# Minibinder variants against a Prevotellaceae DUF4252 domain-containing protein

The target is a DUF4252 domain-containing protein from Prevotellaceae.

Target sequence: MKRYIIVLCCLVFSLSTMAQKLEQGSLALLNNVGKANFQIEFLSIHGMTENDFSKYEADWETDKPTVVAIFTDYANRKLKGKLLLGNFPKEKYTVKAIVNEINQKGNYDCDIVVLGSNKQVIAKITGVRAKGGVWGTKLNLIKDGAENTGKKFGEILKSELAKSKK

Starting binder sequence: MSPREIRRAERELDRLIDRFRAAKRALDMWEEDGPDGRGPDGEARLADIQRRIASVQRDVNSLSRRVGSGNAQIQEWINQRKRKIAAAQ

A model of the two together, with the target as the first chain:
Amino acid sequence: MKRYIIVLCCLVFSLSTMAQKLEQGSLALLNNVGKANFQIEFLSIHGMTENDFSKYEADWETDKPTVVAIFTDYANRKLKGKLLLGNFPKEKYTVKAIVNEINQKGNYDCDIVVLGSNKQVIAKITGVRAKGGVWGTKLNLIKDGAENTGKKFGEILKSELAKSKK
Amino acid sequence: MSPREIRRAERELDRLIDRFRAAKRALDMWEEDGPDGRGPDGEARLADIQRRIASVQRDVNSLSRRVGSGNAQIQEWINQRKRKIAAAQ
């Protein structure tokens, strides 16, 4: 019994150090569609709602399109053509980034949600985390974080798509 | 440096970094396209990308000189970006 507890604790600690986890569903439906609509939602930036952050940082609304473009571009580069994310509102599936928080260094904590044509959740991956940086303005660090999180977002999507082909 | 001067230098550097990101993206796409995918204007596209990166490098160096010893944090940020720009050339 004590040996099983030690082994189980090691396994639990190993699992608890993993950042992202597929919590729901599968990405199988996204194989061979080519394109998916991309959406991003910022729930919290520097501990503020997006609306409050835009009052605090006057250039947020101007820079937001660049932030989203950086994120999407780096995700697509990691996807290597297995799926193209973009402004494709007529596509059947939507891949949504839910940004739970961006901290003062531009570190992101986000989830990946895949939505079907009726907006139903087909799949959810949680715990996607990436760092921003050390040096820079608030907006520059958010852009650094968008790059790093976009890369991880695309890597995770590609990996889950590959798994779901079986 | 005054708070106003610090903010002005920070905004200038942020814009230079955006210019670099755009040029680096174009370079990465150029490289990913490969010889067969670049089209007839491929060499001209590369030359334009290289000019844009060199221009950013010159402007970052100019900002670094103007900041001087006036703000150590801005200089560390500049140094980080100089290394990234050099790595793209």

All complex structures here are predicted, and every effect on binding is computed from them rather than measured.

## The target's W135 loop and the middle of binder helix 1

W77Q replaces a tryptophan on binder helix 3 that rests against target W135, G136, T137 and N140 and hydrogen bonds to the W135 backbone. Versus the parent sequence, meaning the best design so far, W77Q is predicted to bind worse and is set aside. The variant cannot be placed reliably on the target, plausibly because glutamine lacks the broad ring that covers this loop.

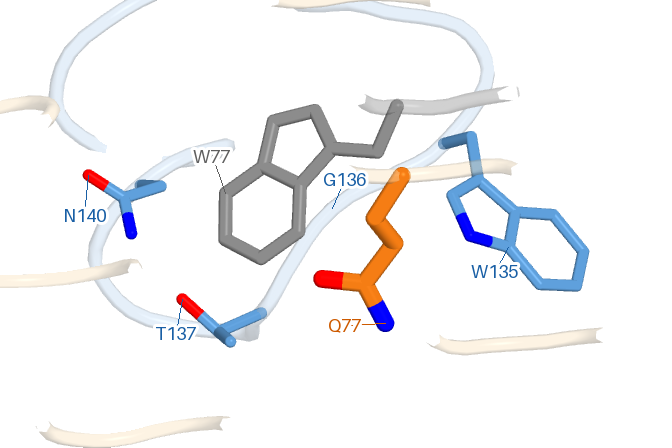
W77Q is shown with the old side chain in gray, the new one in orange, and target W135, G136, T137 and N140 in blue. Dashes in these pictures mark polar contacts in a single prediction; some don't hold up in repeat predictions, and the text doesn't count them.

E76M changes the neighboring binder glutamate, which lies against target W135. Once E76M is made, the modelled interaction with the target is strengthened, and the substitution joins the parent sequence. Methionine meets the same tryptophan and probably suits its nonpolar ring better than a carboxylate does. Elsewhere, binder R81 gains a hydrogen bond to the target W135 backbone, and binder R15 forms a salt bridge with target D63 while approaching the like-charged K143.

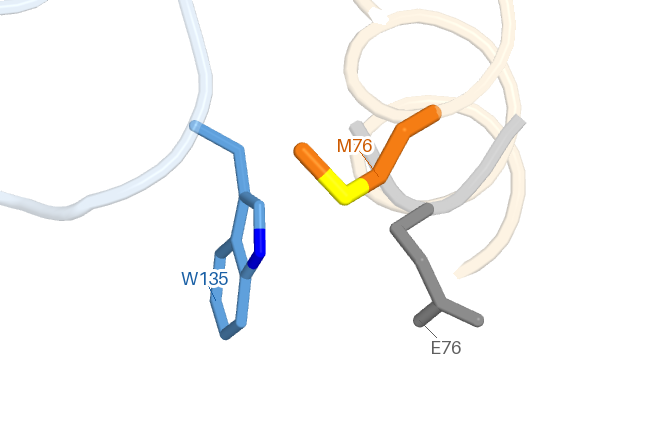
E76M is shown beside target W135.

R21M removes a helix 1 arginine that contacts target I70 and K143 and forms a salt bridge with D144. The variant's affinity is estimated to be far lower than that of the parent sequence. No dependable bound structure emerges. Methionine keeps much of the length but none of the charge, which suggests that nonpolar contact cannot replace the pairing with target D144.

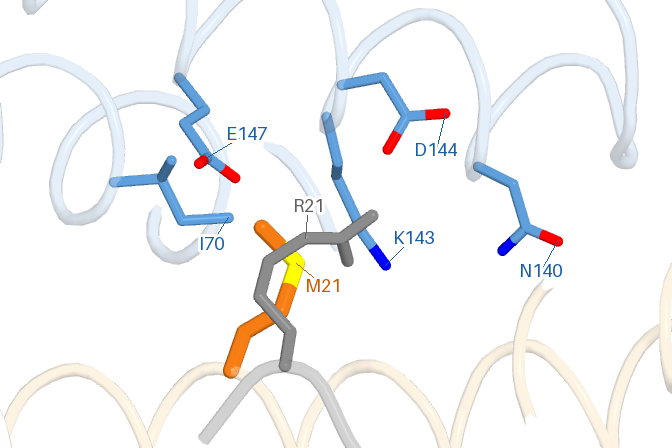
R21M is shown with target I70, N140, K143, D144 and E147.

R21E reverses the charge of the same binder arginine, the partner of target I70, K143 and D144. The predicted consequence is greatly weakened binding, so arginine stays. The variant's position on the target is uncertain, but a carboxylate here would likely be repelled by target D144 and nearby E147.

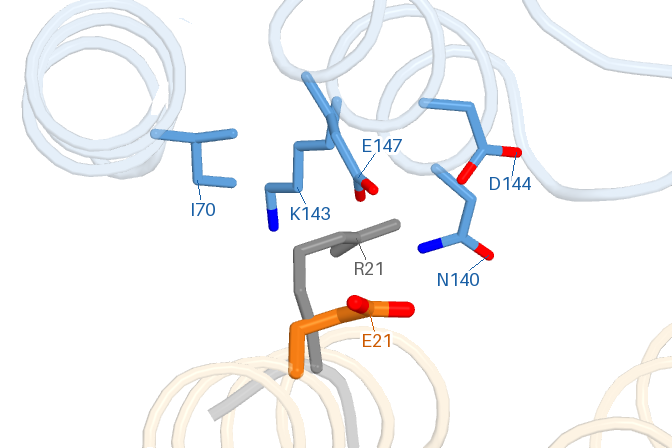
R21E is shown with target I70, N140, K143, D144 and E147.

L13K alters a helix 1 leucine that only grazes target N140. The computed outcome for engagement of the target is a large loss, and leucine is retained. The complex is not modelled with confidence, and the leucine's faint contact does not explain so large an effect. Lysine may disturb the binder's own helix packing or bring a charge to an unsuitable spot.

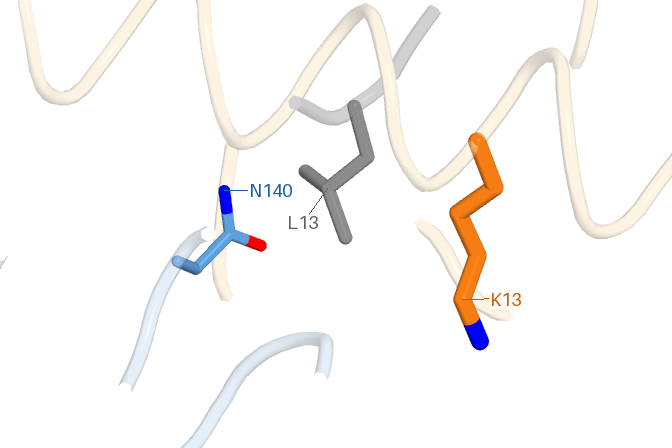
L13K is shown beside target N140.

## Contacts with target W135 and T137

Q80M replaces a helix 3 glutamine that leans on target W135. After Q80M, the binder is expected to hold the target more tightly than the parent sequence does, and the substitution is carried forward with E76M. Methionine keeps the same partner. Binder positions 76 and 80 lie about a helical turn apart, so their flexible, nonpolar side chains probably form a shared surface for the target's tryptophan.

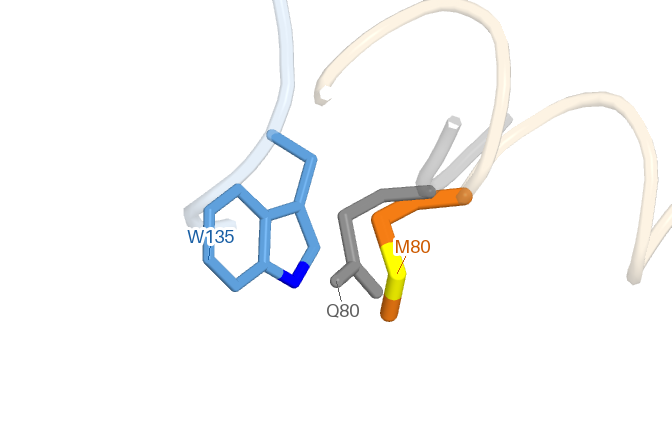
Q80M is shown beside target W135.

E10F puts an aromatic ring in place of a helix 1 glutamate that sits against target T137. Versus the parent sequence, E10F is predicted to bind far worse and is dropped. There is no trustworthy binding arrangement from which to read new contacts. One possibility is that a bulky, nonpolar ring fits poorly beside this small, polar loop residue.

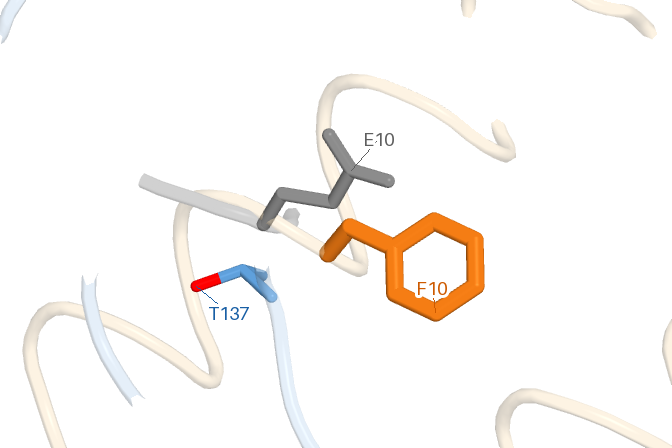
E10F is shown beside target T137.

## The target's helical face around Y74

R25F exchanges a helix 1 arginine that lies against target D73 and forms a salt bridge with it. Once R25F is made, the modelled interaction is greatly strengthened, and the parent sequence becomes R25F+E76M+Q80M. Phenylalanine gives up the salt bridge but spreads across target D73, Y74 and R77, while binder D14 settles against target N140. The ring probably suits the tyrosine and the nonpolar stem of target R77, and removing a positive charge near that arginine may also help.

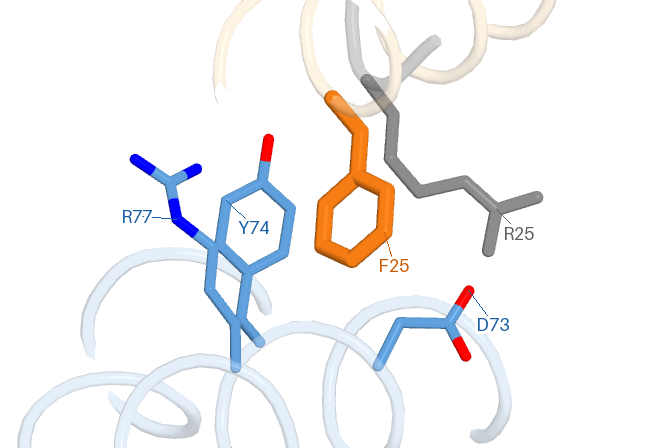
R25F is shown with target D73, Y74 and R77.

D28Q neutralizes a helix 1 aspartate that touches target R77 and pairs with its charge. The variant's affinity is estimated to be close to that of the parent sequence, which keeps D28. Glutamine still lies against target R77 and hydrogen bonds to it and to Y74, perhaps offsetting the lost salt bridge. Binder E32 also gains packing with target R77, while binder D14 trades some contact with target N140 and K143 for T137.

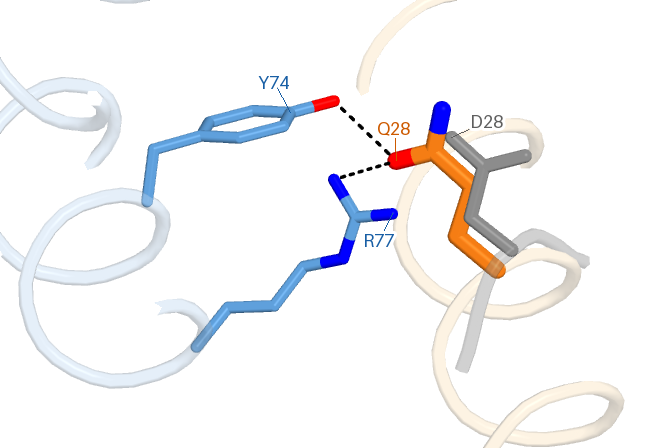
D28Q is shown with target Y74 and R77.

R21N shortens the binder arginine that now rests on target I70, Y74 and K143 and forms salt bridges with D144 and E147. The predicted consequence is weakened binding, and the variant is not kept. Asparagine merely brushes target K143, and binder D14 and D18 lose some of their contact with that lysine. As with methionine and glutamate, the likely problem is the absence of a long, positive side chain to reach the target's acidic residues.

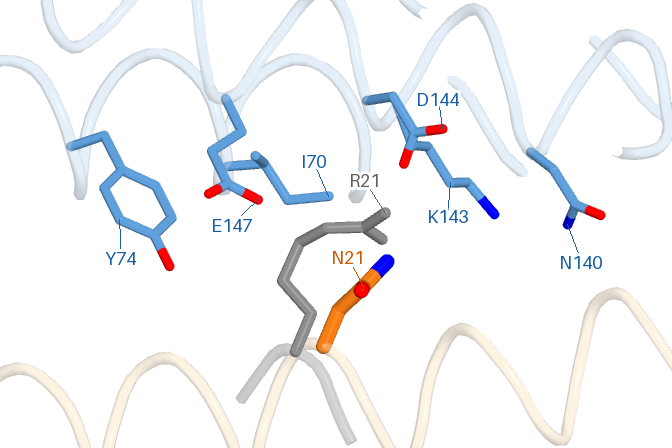
R21N is shown with target I70, Y74, N140, K143, D144 and E147.

## The ends of binder helix 1 and the target loop

D33A removes an aspartate at the C-terminal end of helix 1 that has no consistent contact with the target. The computed outcome for engagement is essentially no change, and the parent sequence stands. Alanine also finds no lasting partner, so this side chain probably contributes little to the interface.

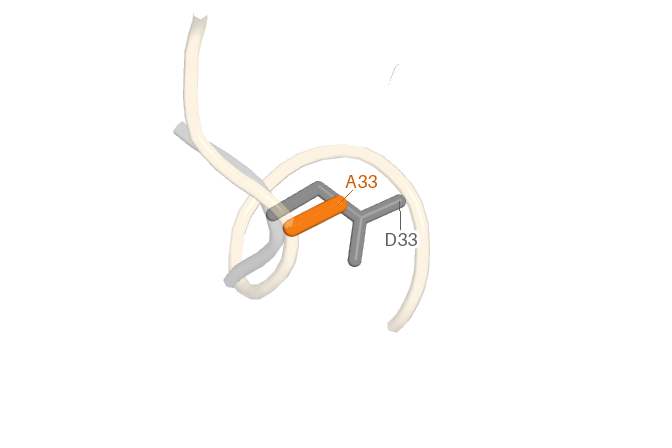
D33A is shown with no target residue close enough to be drawn.

R4A trims an arginine at the opposite end of helix 1, also without a regular partner on the target. After R4A, the binder is expected to hold on about as tightly as the parent sequence does, and the substitution is not adopted. Alanine likewise stays out of the interface. Binder D14 shifts from target N140 and K143 to T137, and binder R81 gains a hydrogen bond to target N140, apparently with little net effect.

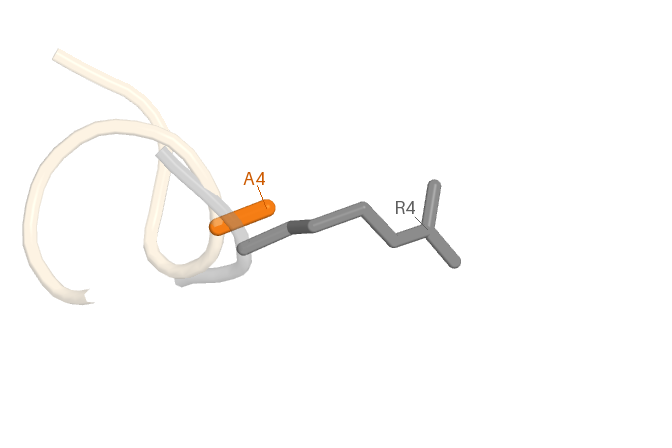
R4A is shown with no target residue within drawing range.

W77E places an acid where the helix 3 tryptophan covers target W135, G136 and T137. Versus the parent sequence, W77E is predicted to bind worse, so tryptophan remains. Glutamate reaches only target G136, and binder D14 again moves toward target T137. Together with W77Q, this suggests that a smaller polar side chain, charged or neutral, cannot supply the broad packing that suits the loop.

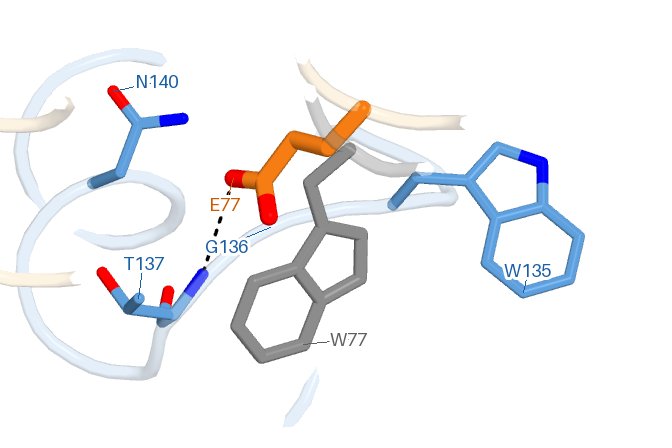
W77E is shown with target W135, G136, T137 and N140.

E10Q converts the binder glutamate beside target T137 into its amide. Once E10Q is made, the modelled interaction is preserved at about the level of the parent sequence, which is unchanged. Glutamine maintains the contact with the threonine. Read alongside E10F, this implies that size or polarity matters more here than negative charge.

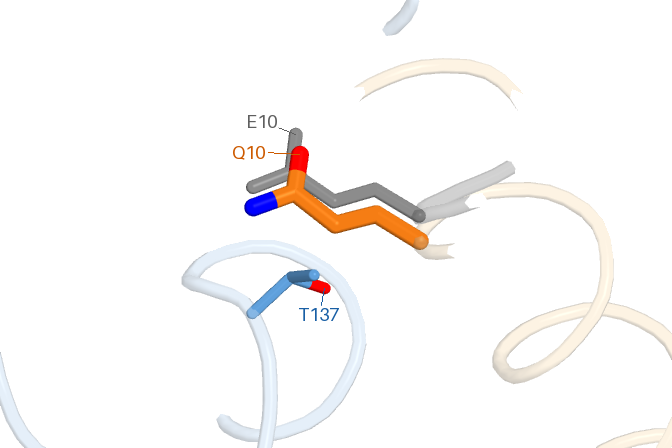
E10Q is shown beside target T137.

## Binder helix 1 opposite target R77, N140 and D59

M29V shortens a helix 1 methionine that lies along target R77. The variant's affinity is estimated to be close to that of the parent sequence, and methionine stays. Valine only skims the arginine, which suggests that this packing adds little. Binder D14 gains a hydrogen bond to target T137 while losing its packing on N140 and its salt bridge with K143.

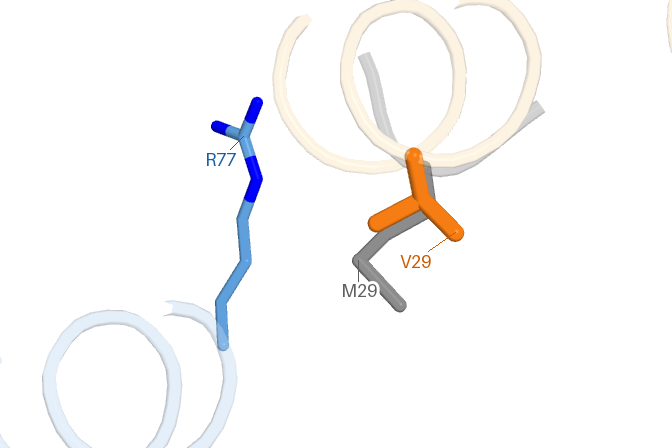
M29V is shown beside target R77.

L13H replaces the binder leucine that makes glancing contact with target N140. The computed outcome for engagement is no appreciable change, and the substitution is not carried forward. Histidine has no persistent target contact, and binder D14 turns from target N140 and K143 toward T137. Leucine itself thus seems dispensable, and the L13K result may reflect lysine's full positive charge, which histidine mostly lacks at neutral pH.

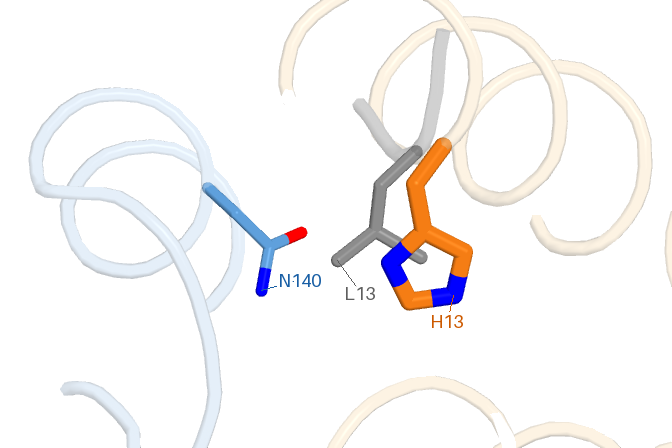
L13H is shown beside target N140.

F25I swaps the binder ring lying across target D73, Y74 and R77 for a branched aliphatic side chain. The predicted consequence is weakened binding, so phenylalanine is retained. Isoleucine touches the same residues, and binder D14 adds packing against target K143, so the contacts alone do not explain the loss. A flat aromatic face may fit target Y74 and R77 more closely.

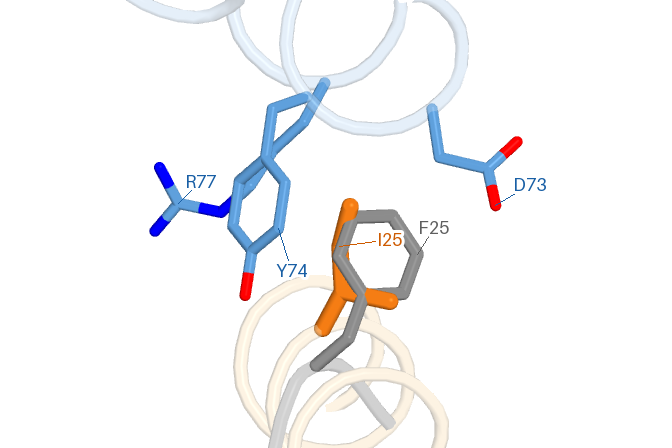
F25I is shown with target D73, Y74 and R77.

R7Y changes an arginine early in helix 1 that just reaches target loop residues A58 and D59. After R7Y, the binder is expected to hold on about as tightly as the parent sequence does, and arginine stays. Tyrosine rests against target D59 and hydrogen bonds to it. At target N140, binder R81 gains a hydrogen bond and binder D14 loses packing. New polar contacts at the interface edge may do little more than replace those with water.

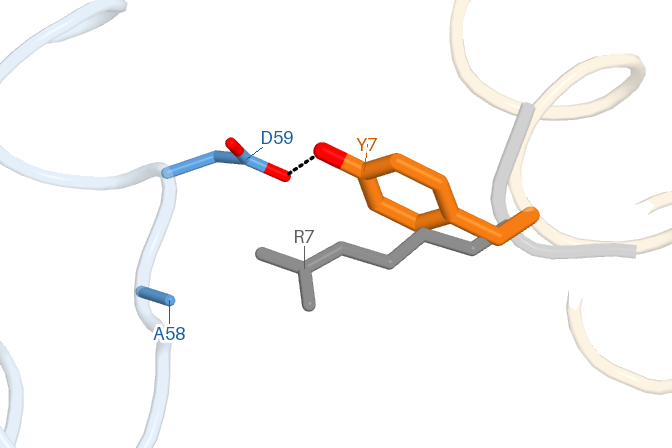
R7Y is shown with target A58 and D59.

## The interface as a whole

The best design in the series is R25F+E76M+Q80M. It is predicted to bind far better than the starting sequence, and its interface is modelled with confidence.

Final binder sequence: MSPREIRRAERELDRLIDRFRAAKFALDMWEEDGPDGRGPDGEARLADIQRRIASVQRDVNSLSRRVGSGNAQIQMWINMRKRKIAAAQ

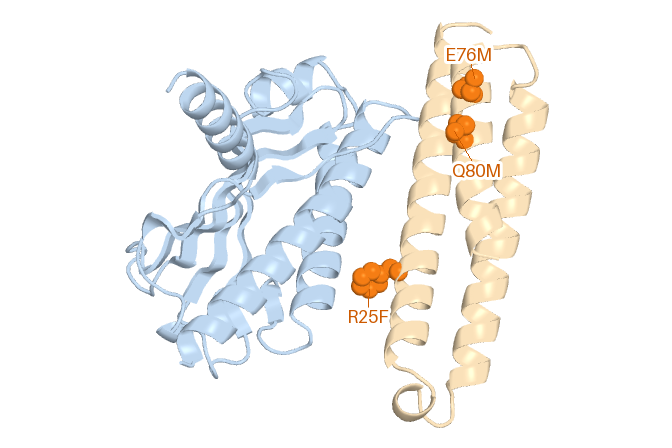
The whole final complex is shown with the target in pale blue, the binder in pale orange, and the side chains that differ from the start as orange spheres.

On binder helix 3, the predictions favor a nonpolar surface around target W135, with methionines at 76 and 80 and a tryptophan at 77 that extends over target G136 and T137. Glutamate at 76, glutamine at 80 and either residue at 77 all rank lower. Beside this patch, binder R81 is modelled linking the target W135 backbone and D144, although no variant tests it.

On binder helix 1, they favor arginine at 21, reaching target D144 and E147, and an aromatic ring at 25 against target D73, Y74 and R77. Phenylalanine there outranks both a salt-bridging arginine and an aliphatic isoleucine. Further modelled salt bridges join binder D14 and D18 to target K143, binder R15 to target D63, and binder E32 to target R77 and K80. Their individual worth is untested, and the D14 contacts often shift with no change in predicted binding.

The predictions argue against removing the positive charge at binder position 21, placing a bulky nonpolar ring at 10 or introducing lysine at 13. They tolerate glutamine at 10, histidine at 13 and the substitutions tried at 4, 7, 28, 29 and 33, but show no gain from any of them.